Engineer: The site on this bacterial glutamine amidotransferase type-2 domain-containing protein mixes exposed hydrophobic side chains with glycines, prolines and charged groups. How does a 70-residue minibinder cover the greasy parts while satisfying the charges beside them?

The target is: MSELLAISSRLPTNVGFSLERLARRGGGEGPLRDGWGVALYQDRDVALLREPRAAAESELVRFIERQTPPSTLVISHIRLATRGAPALHNTQPFIRELGGRVHVFAHNGDMPGIVVGGDVPPGRFLPVGESDSERAFCLLLDQLEAPWRAAEGATPPLAERLGLVAGFAAELRRLGPVNFLYADGETLFAHAHRRRQADGAIRPPGLHVLERRCESEEPALDGAGMTLTGAAQEVCLLASVPLSDAPWQPLDEGEVIAVVQGQTAARHPRV

The starting binder is: KKRTEKLEEGFLEGKNILSVEYDDFFYIAYKEDGKLKYAVNDDVEDLSKEEIEELIKKAKKKAEEYFKKQ

Folding the sequences together gives this model.
Amino acid sequence: MSELLAISSRLPTNVGFSLERLARRGGGEGPLRDGWGVALYQDRDVALLREPRAAAESELVRFIERQTPPSTLVISHIRLATRGAPALHNTQPFIRELGGRVHVFAHNGDMPGIVVGGDVPPGRFLPVGESDSERAFCLLLDQLEAPWRAAEGATPPLAERLGLVAGFAAELRRLGPVNFLYADGETLFAHAHRRRQADGAIRPPGLHVLERRCESEEPALDGAGMTLTGAAQEVCLLASVPLSDAPWQPLDEGEVIAVVQGQTAARHPRV
Amino acid sequence: KKRTEKLEEGFLEGKNILSVEYDDFFYIAYKEDGKLKYAVNDDVEDLSKEEIEELIKKAKKKAEEYFKKQ
């Protein structure tokens, strides 16, 4: 089980994380023991901070709680209550280059059968680890390669990218419960499906969205283990579960939304 | 306990996939080198090992029927 989180804004924000409090919101108990990752966009590139297992006195955890660099797009993943040995190559988010920029992917769910063997040649994007999430990301990028190549250094049209992401999401939903965040440096795409709820059942909603105006100096997302500071502006937040008493809205089952510079720019209904 | 059965055809990496869903339990069937193979999400809290094995047996029959017609 894991928690997804993203923050999109027009102007840079500084984000403070309490991984322990965020893990508790996702149904974890006690101190964070599992892996975590934060991807912070800097223009076309990403600062990626990850640990496959959070130590009790991790210096990297203390850093992200106090001193994250400013960013307009932040994507985070927190592993909760997992079995098996954690490994860095299976710690999310994942990153790859396409079209001269870094793309980011994070997933919560289970995709048995994502590894479909055969005589199909491998695409350009190869997994480093064994996770179903990384395999899905590689396959998504293989589908996006042609539009990005045709764009010759520009970003392909949003409608084309959204349609491809939505169609791909539909194929993944046939394999199991699938929620993901995908960013190409300009647009954040969010796909919601189903997740384990407090009663133990796997059902919608898989993600929630909050659009709000944040004030400068003390724009805080109270009660959630996350703080935002920076210029007063509109901010769009995505999370697996509501992070505060603010009016978080669930995404529809199978919906994909596209977020640009702190605002929902498009929605694609379930395919 | 009654579970709703849902069958869906899929297509991934140039191969046909049959998804057999029993609520939140998924059985994914496909052919590899002429052999029928499957994958499942076996971390479902509401299911015992015995119940999972029973669902696998049910789903296997559906998959065998589907891929015979292929």

Analyst: It lays its strands across target helices that include I114, V116, L139 and L175, with R174, R194 and R196 offering polar partners. Every structure here, and every gain, loss or tie, is computed rather than measured. Each candidate is compared with the template, meaning the best design so far.

Engineer: Binder I28, on the third strand, rests against target G113 and L175. True or false: I28V changes predicted binding very little.

Analyst: False; predicted binding improves, and this becomes the template. Valine keeps the same partners with one carbon fewer. A smaller branched side chain may let the strand settle more comfortably, though the contacts don't show why.

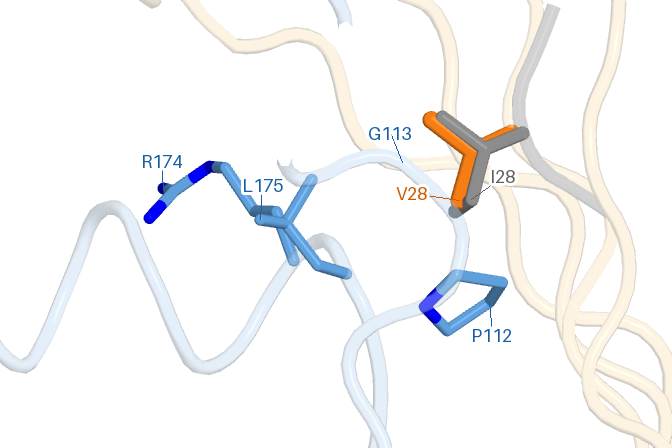
I28V beside target P112, G113, R174 and L175, with the old side chain gray, the new one orange and target residues blue. Throughout, dashed lines are the polar contacts of just the one model drawn; the text follows the consensus of the predictions, so the two can differ.

Engineer: Binder I17, on the second strand, leans on target V116. Would I17V tighten or loosen the grip?

Analyst: Loosen it, by prediction, so I17 stays. The candidate has no reliable docked position. Isoleucine's extra carbon may be needed to reach V116.

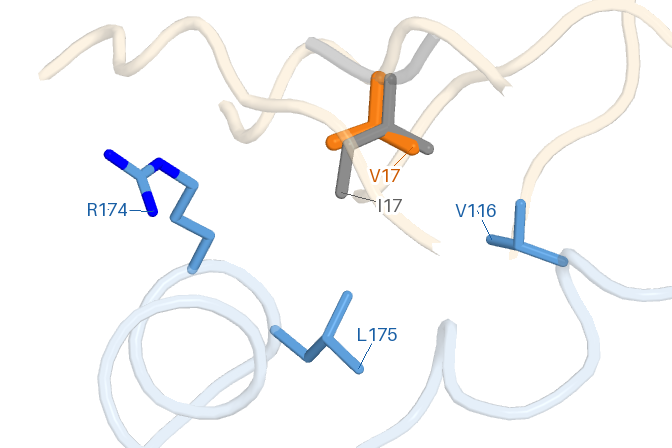
I17V laid out beside target V116, R174 and L175.

Engineer: Binder F11, on the first strand, only grazes target E171. Would ordering F11E give me a better binder?

Analyst: Yes, a better one as modelled, and it is carried forward. Glutamate also just brushes E171, so the contacts don't explain the gain. A largely exposed position may simply suit a polar residue.

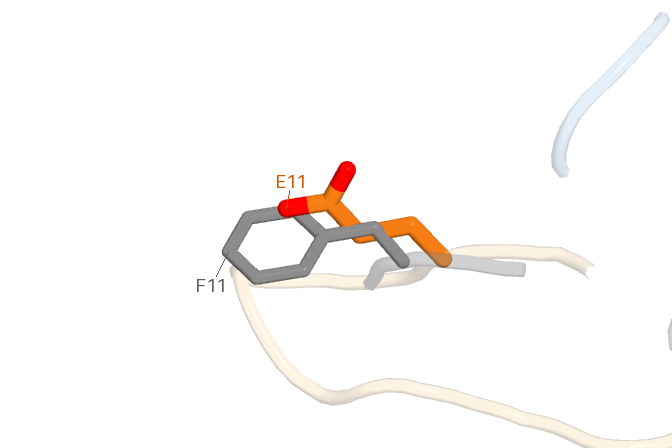
F11E, with no target residue close enough to be drawn.

Engineer: Binder E21, on the second strand, forms a salt bridge with target R194. Tag E21D as better, worse or a tie.

Analyst: Worse in the prediction, by a wide margin, and no dependable complex emerges. Aspartate keeps the charge but is a carbon shorter, so it probably struggles to reach R194. It also tends to suit strands less well.

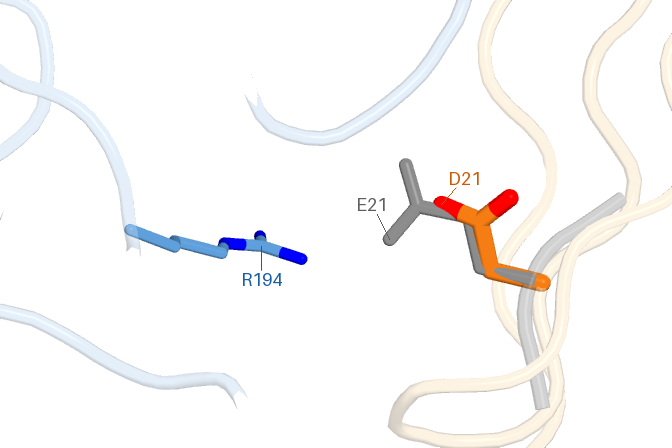
E21D superimposed on the template's pose, with target R194.

Engineer: Binder E32, on the third strand, sits near another negative charge, target D119. What happens to binding with E32L?

Analyst: It is predicted to fall sharply, leaving the binder's placement uncertain. Removing a repulsion ought to help, so the contacts offer no explanation. Perhaps leucine is poorly suited to such polar surroundings.

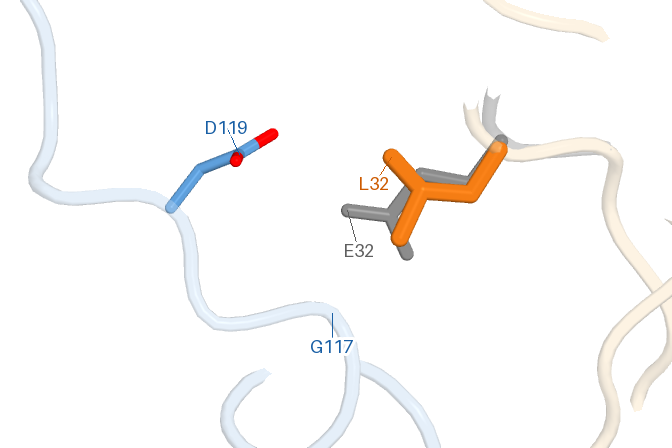
E32L overlaid on the template's pose, with target G117 and D119.

Engineer: Binder G10, on the first strand, makes only glancing contact with target R174. Does G10D render the binder less effective?

Analyst: Yes, far less effective as computed, with no convincing docked arrangement. Aspartate could in principle pair with R174, but target E171 is also nearby. The strand may also need glycine's small size or backbone freedom.

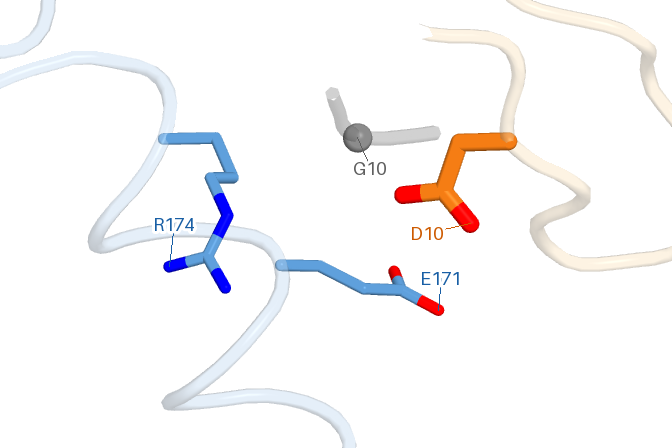
G10D placed on the template's pose, with target E171 and R174.

Engineer: Binder E8, on that same strand, lies along target R174 and forms a salt bridge with it. True or false: E8L changes predicted binding very little.

Analyst: False; predicted binding deteriorates badly, and the docking becomes unreliable. Leucine could cover the arginine's carbon stem but cannot answer its charge, which is the likely cost. The template keeps E8.

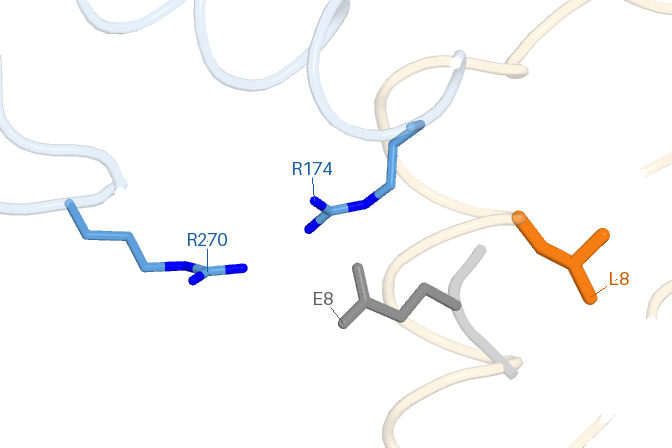
E8L superimposed on the template's pose, with target R174 and R270.

Engineer: Binder L12, also on the first strand, touches target I114 and L175. Would L12F tighten or loosen the grip?

Analyst: Tighten it greatly, in the model, making this the new template. The ring retains those partners and also reaches target V116, L139, E171 and L172. Meanwhile binder E11 gains a backbone hydrogen bond to target R174, and binder E13 meets target G117. Phenylalanine seems to fill a mostly hydrophobic pocket that leucine only partly occupied.

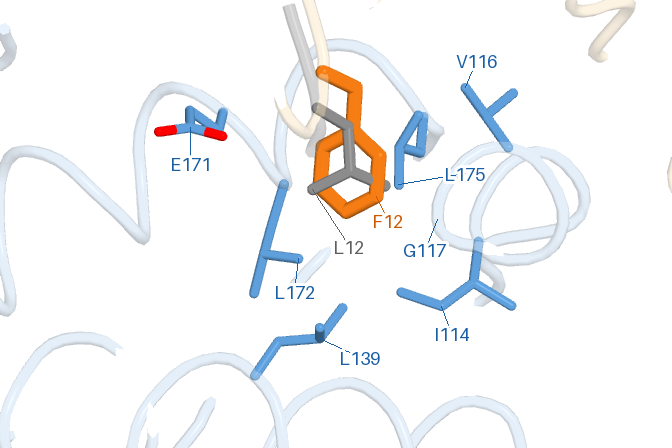
L12F among target I114, V116, G117, L139, E171, L172 and L175.

Engineer: With binder F12 seated among those residues, would ordering F12Y give me a better binder?

Analyst: No, a much worse one by prediction, with no trustworthy binding position. Tyrosine adds only a hydroxyl, but burying that group requires both room and a hydrogen-bond partner. The pocket probably lacks one or both.

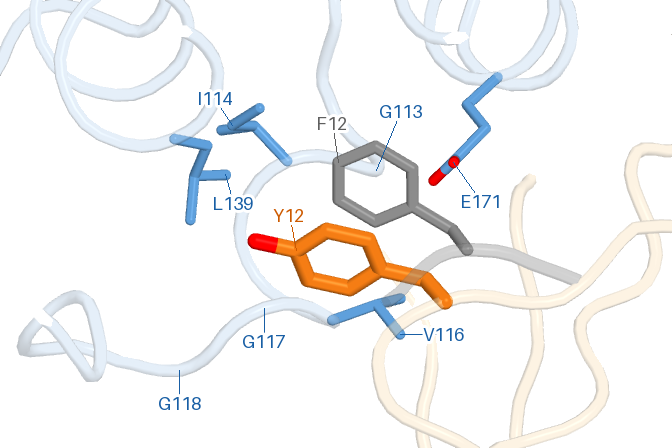
F12Y overlaid on the template's pose, with target G113, I114, V116, G117, G118, L139 and E171.

Engineer: Binder E45, in a loop, began with a salt bridge to target R196 but has no persistent contact in the current template. How would you tag E45L: better, worse or tie?

Analyst: Worse, as computed. Leucine finds no lasting partner either, although binder F26 gains contact with target L175 and binder N41 with target P112. The contacts leave the loss unexplained; an exposed loop near an arginine may just prefer an acid.

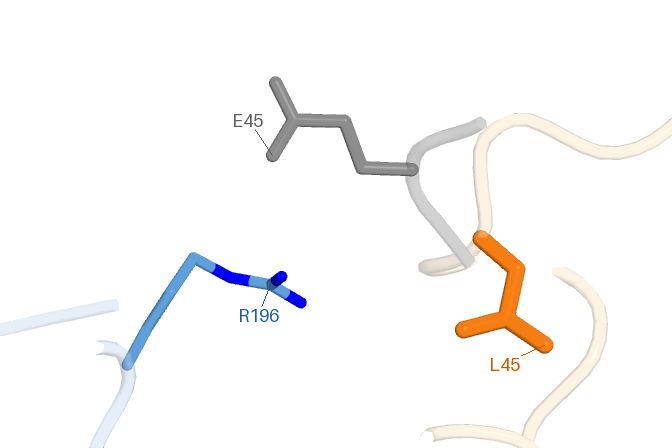
E45L with target R196.

Engineer: Binder V40, on the fourth strand, scarcely meets target P112. What happens to binding with V40K?

Analyst: It likely stays put, so the template is unchanged. Lysine is just as marginal to P112. Elsewhere, binder E45 meets target R196, binder Y30 leaves target V115, and binder D43 moves away from the like charge of target D110. This side chain seems to contribute little to the interface.

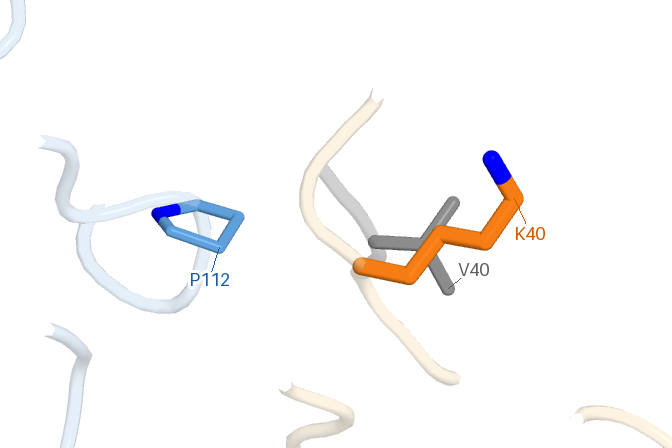
V40K with target P112.

Engineer: Its neighbor, binder A39, sits directly against target P112. Does A39I render the binder less effective?

Analyst: Yes, much less effective in the prediction. Isoleucine touches target G113 and V115 as well as P112, and binder E45 meets target R196. But binder F12, I17 and V28 lose their respective contacts with target L172, V116 and G113. The added bulk probably props the sheet away from the target, spoiling more valuable packing.

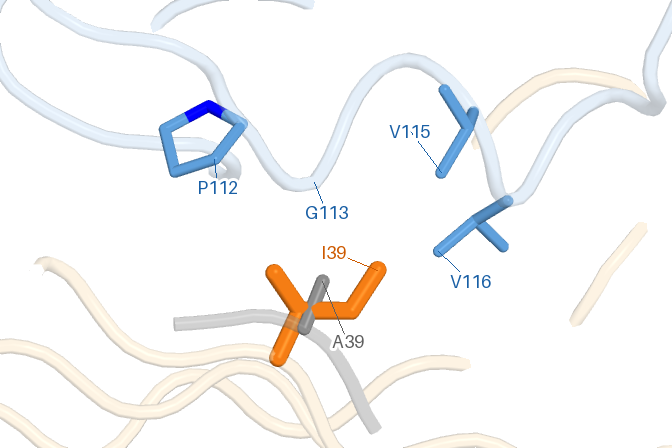
A39I with target P112, G113, V115 and V116.

Engineer: Binder E13, in a loop, touches target G117 and L139, close to the like charge of target E171. True or false: E13K changes predicted binding very little.

Analyst: False; predicted binding drops steeply. Lysine keeps only L139 and forms no salt bridge with E171. Binder K15 also loses its hydrogen bond to the backbone of target V116, and binder Y30 comes off target V115. A positive charge so near K15 may unsettle the loop.

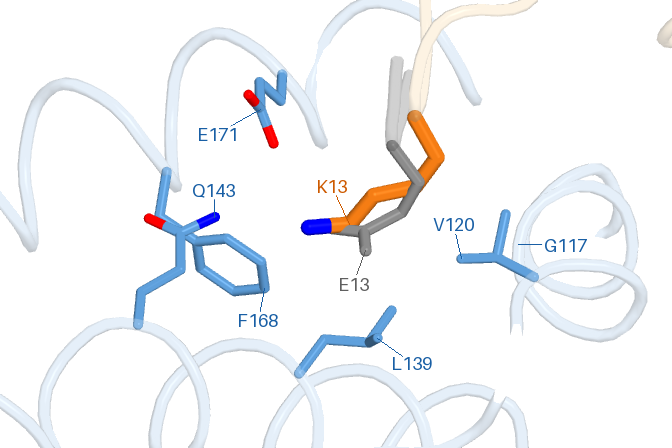
E13K with target G117, V120, L139, Q143, F168 and E171.

Engineer: Back to binder E21 and its salt bridge with target R194. Would E21W tighten or loosen the grip?

Analyst: Neither, likely, and E21 stays. Tryptophan lies against target G176, P177 and R194. Binder E8 gains salt bridges to target R174 and R194, while approaching the negative E253. Against that, binder E11 loses its bond to target R174, and binder F12 and E13 lose target L172 and L139 respectively. The changes seem to cancel. Given the aspartate result, reach may matter more here than charge alone.

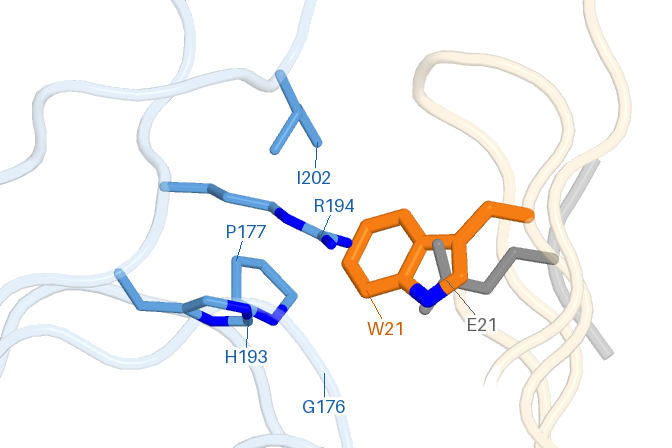
E21W with target G176, P177, H193, R194 and I202.

Engineer: Binder N41, on the fourth strand, lightly brushes target D110 and P112. Would ordering N41S give me a better binder?

Analyst: No, an equivalent one as modelled, so N41 remains. Serine hydrogen-bonds to D110, and binder D43 moves clear of that acid. However, binder K15 loses its bond to target V116 and binder Y30 its contact with target V115, which plausibly offsets the benefit.

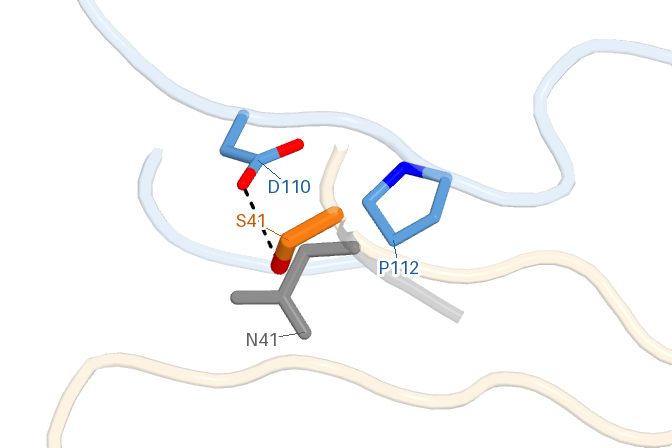
N41S with target D110 and P112.

Engineer: Binder E13 still lies against target G117 and L139, with target E171 close by. Tag E13Q as better, worse or a tie.

Analyst: Better, by prediction, and it becomes the template. Glutamine keeps G117 and L139 and adds hydrogen bonds with E171, including one involving backbone. Binder D24 also gains contact with target R196, and binder K6 moves away from the positive target R194. The amide preserves glutamate's shape while apparently turning a repulsion into a bond, which lysine's opposite charge did not achieve.

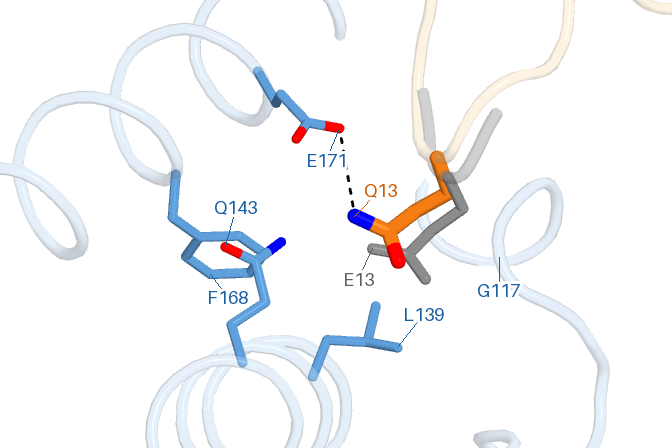
E13Q with target G117, L139, Q143, F168 and E171.

Engineer: Binder K15, on the second strand, rests on target V116 and hydrogen-bonds to its backbone. What happens to binding with K15Q?

Analyst: It likely holds steady, so K15 is retained. Glutamine touches target V116 and G117 but lacks the hydrogen bond. Binder Q13 gives up G117, while binder E8 gains contact with target R174. It looks like an even exchange.

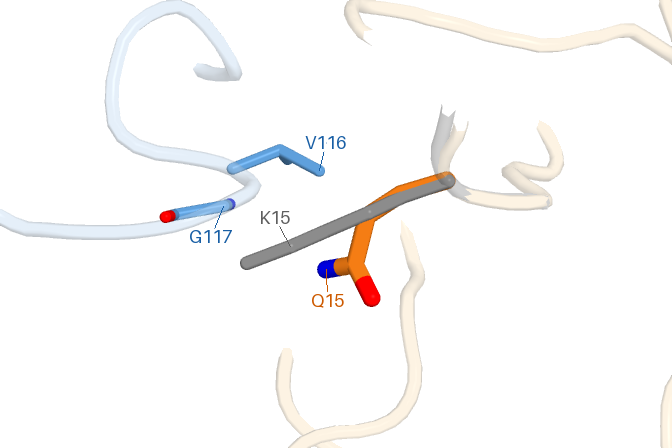
K15Q with target V116 and G117.

Engineer: Which design comes out best overall?

Analyst: The one carrying I28V, F11E, L12F and E13Q. It is predicted to bind far better than the start, with a confidently modelled interface.

Its sequence is: KKRTEKLEEGEFQGKNILSVEYDDFFYVAYKEDGKLKYAVNDDVEDLSKEEIEELIKKAKKKAEEYFKKQ

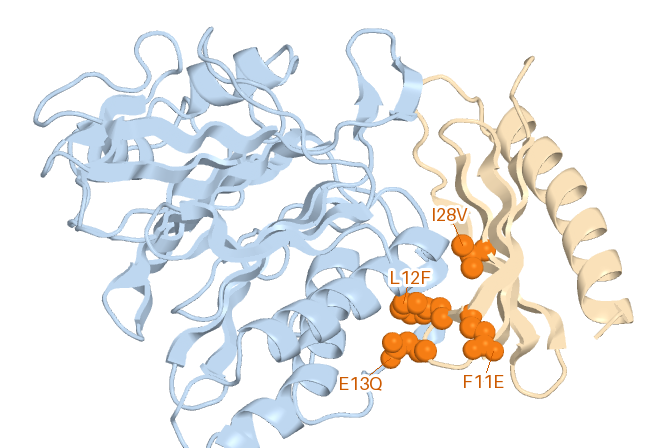
The whole final complex, with the target pale blue, the binder pale orange and side chains that differ from the start as orange spheres.

Engineer: So what does this target want from a binder?

Analyst: The predictions favor phenylalanine at binder position 12, filling the pocket around target I114, V116, L139, L172 and L175. Beside it they favor a neutral amide at 13 to bond with target E171. The surrounding hydrophobic contacts need careful sizing: isoleucine at 17 against target V116, valine at 28 against G113 and L175, and alanine at 39 against P112.

On the polar side, binder E11 and S19 hydrogen-bond with target R174, and binder D24 pairs with target R196. The predictions favor glutamate at 8 and a side chain at 21 long enough to reach target R194. Positions 15, 40 and 41 tolerate the polar alternatives tried.

They argue against tyrosine at 12, lysine at 13, bulk at 39, shortening 17 or 21, aspartate at 10, and leucine in place of the glutamates at 8, 32 and 45.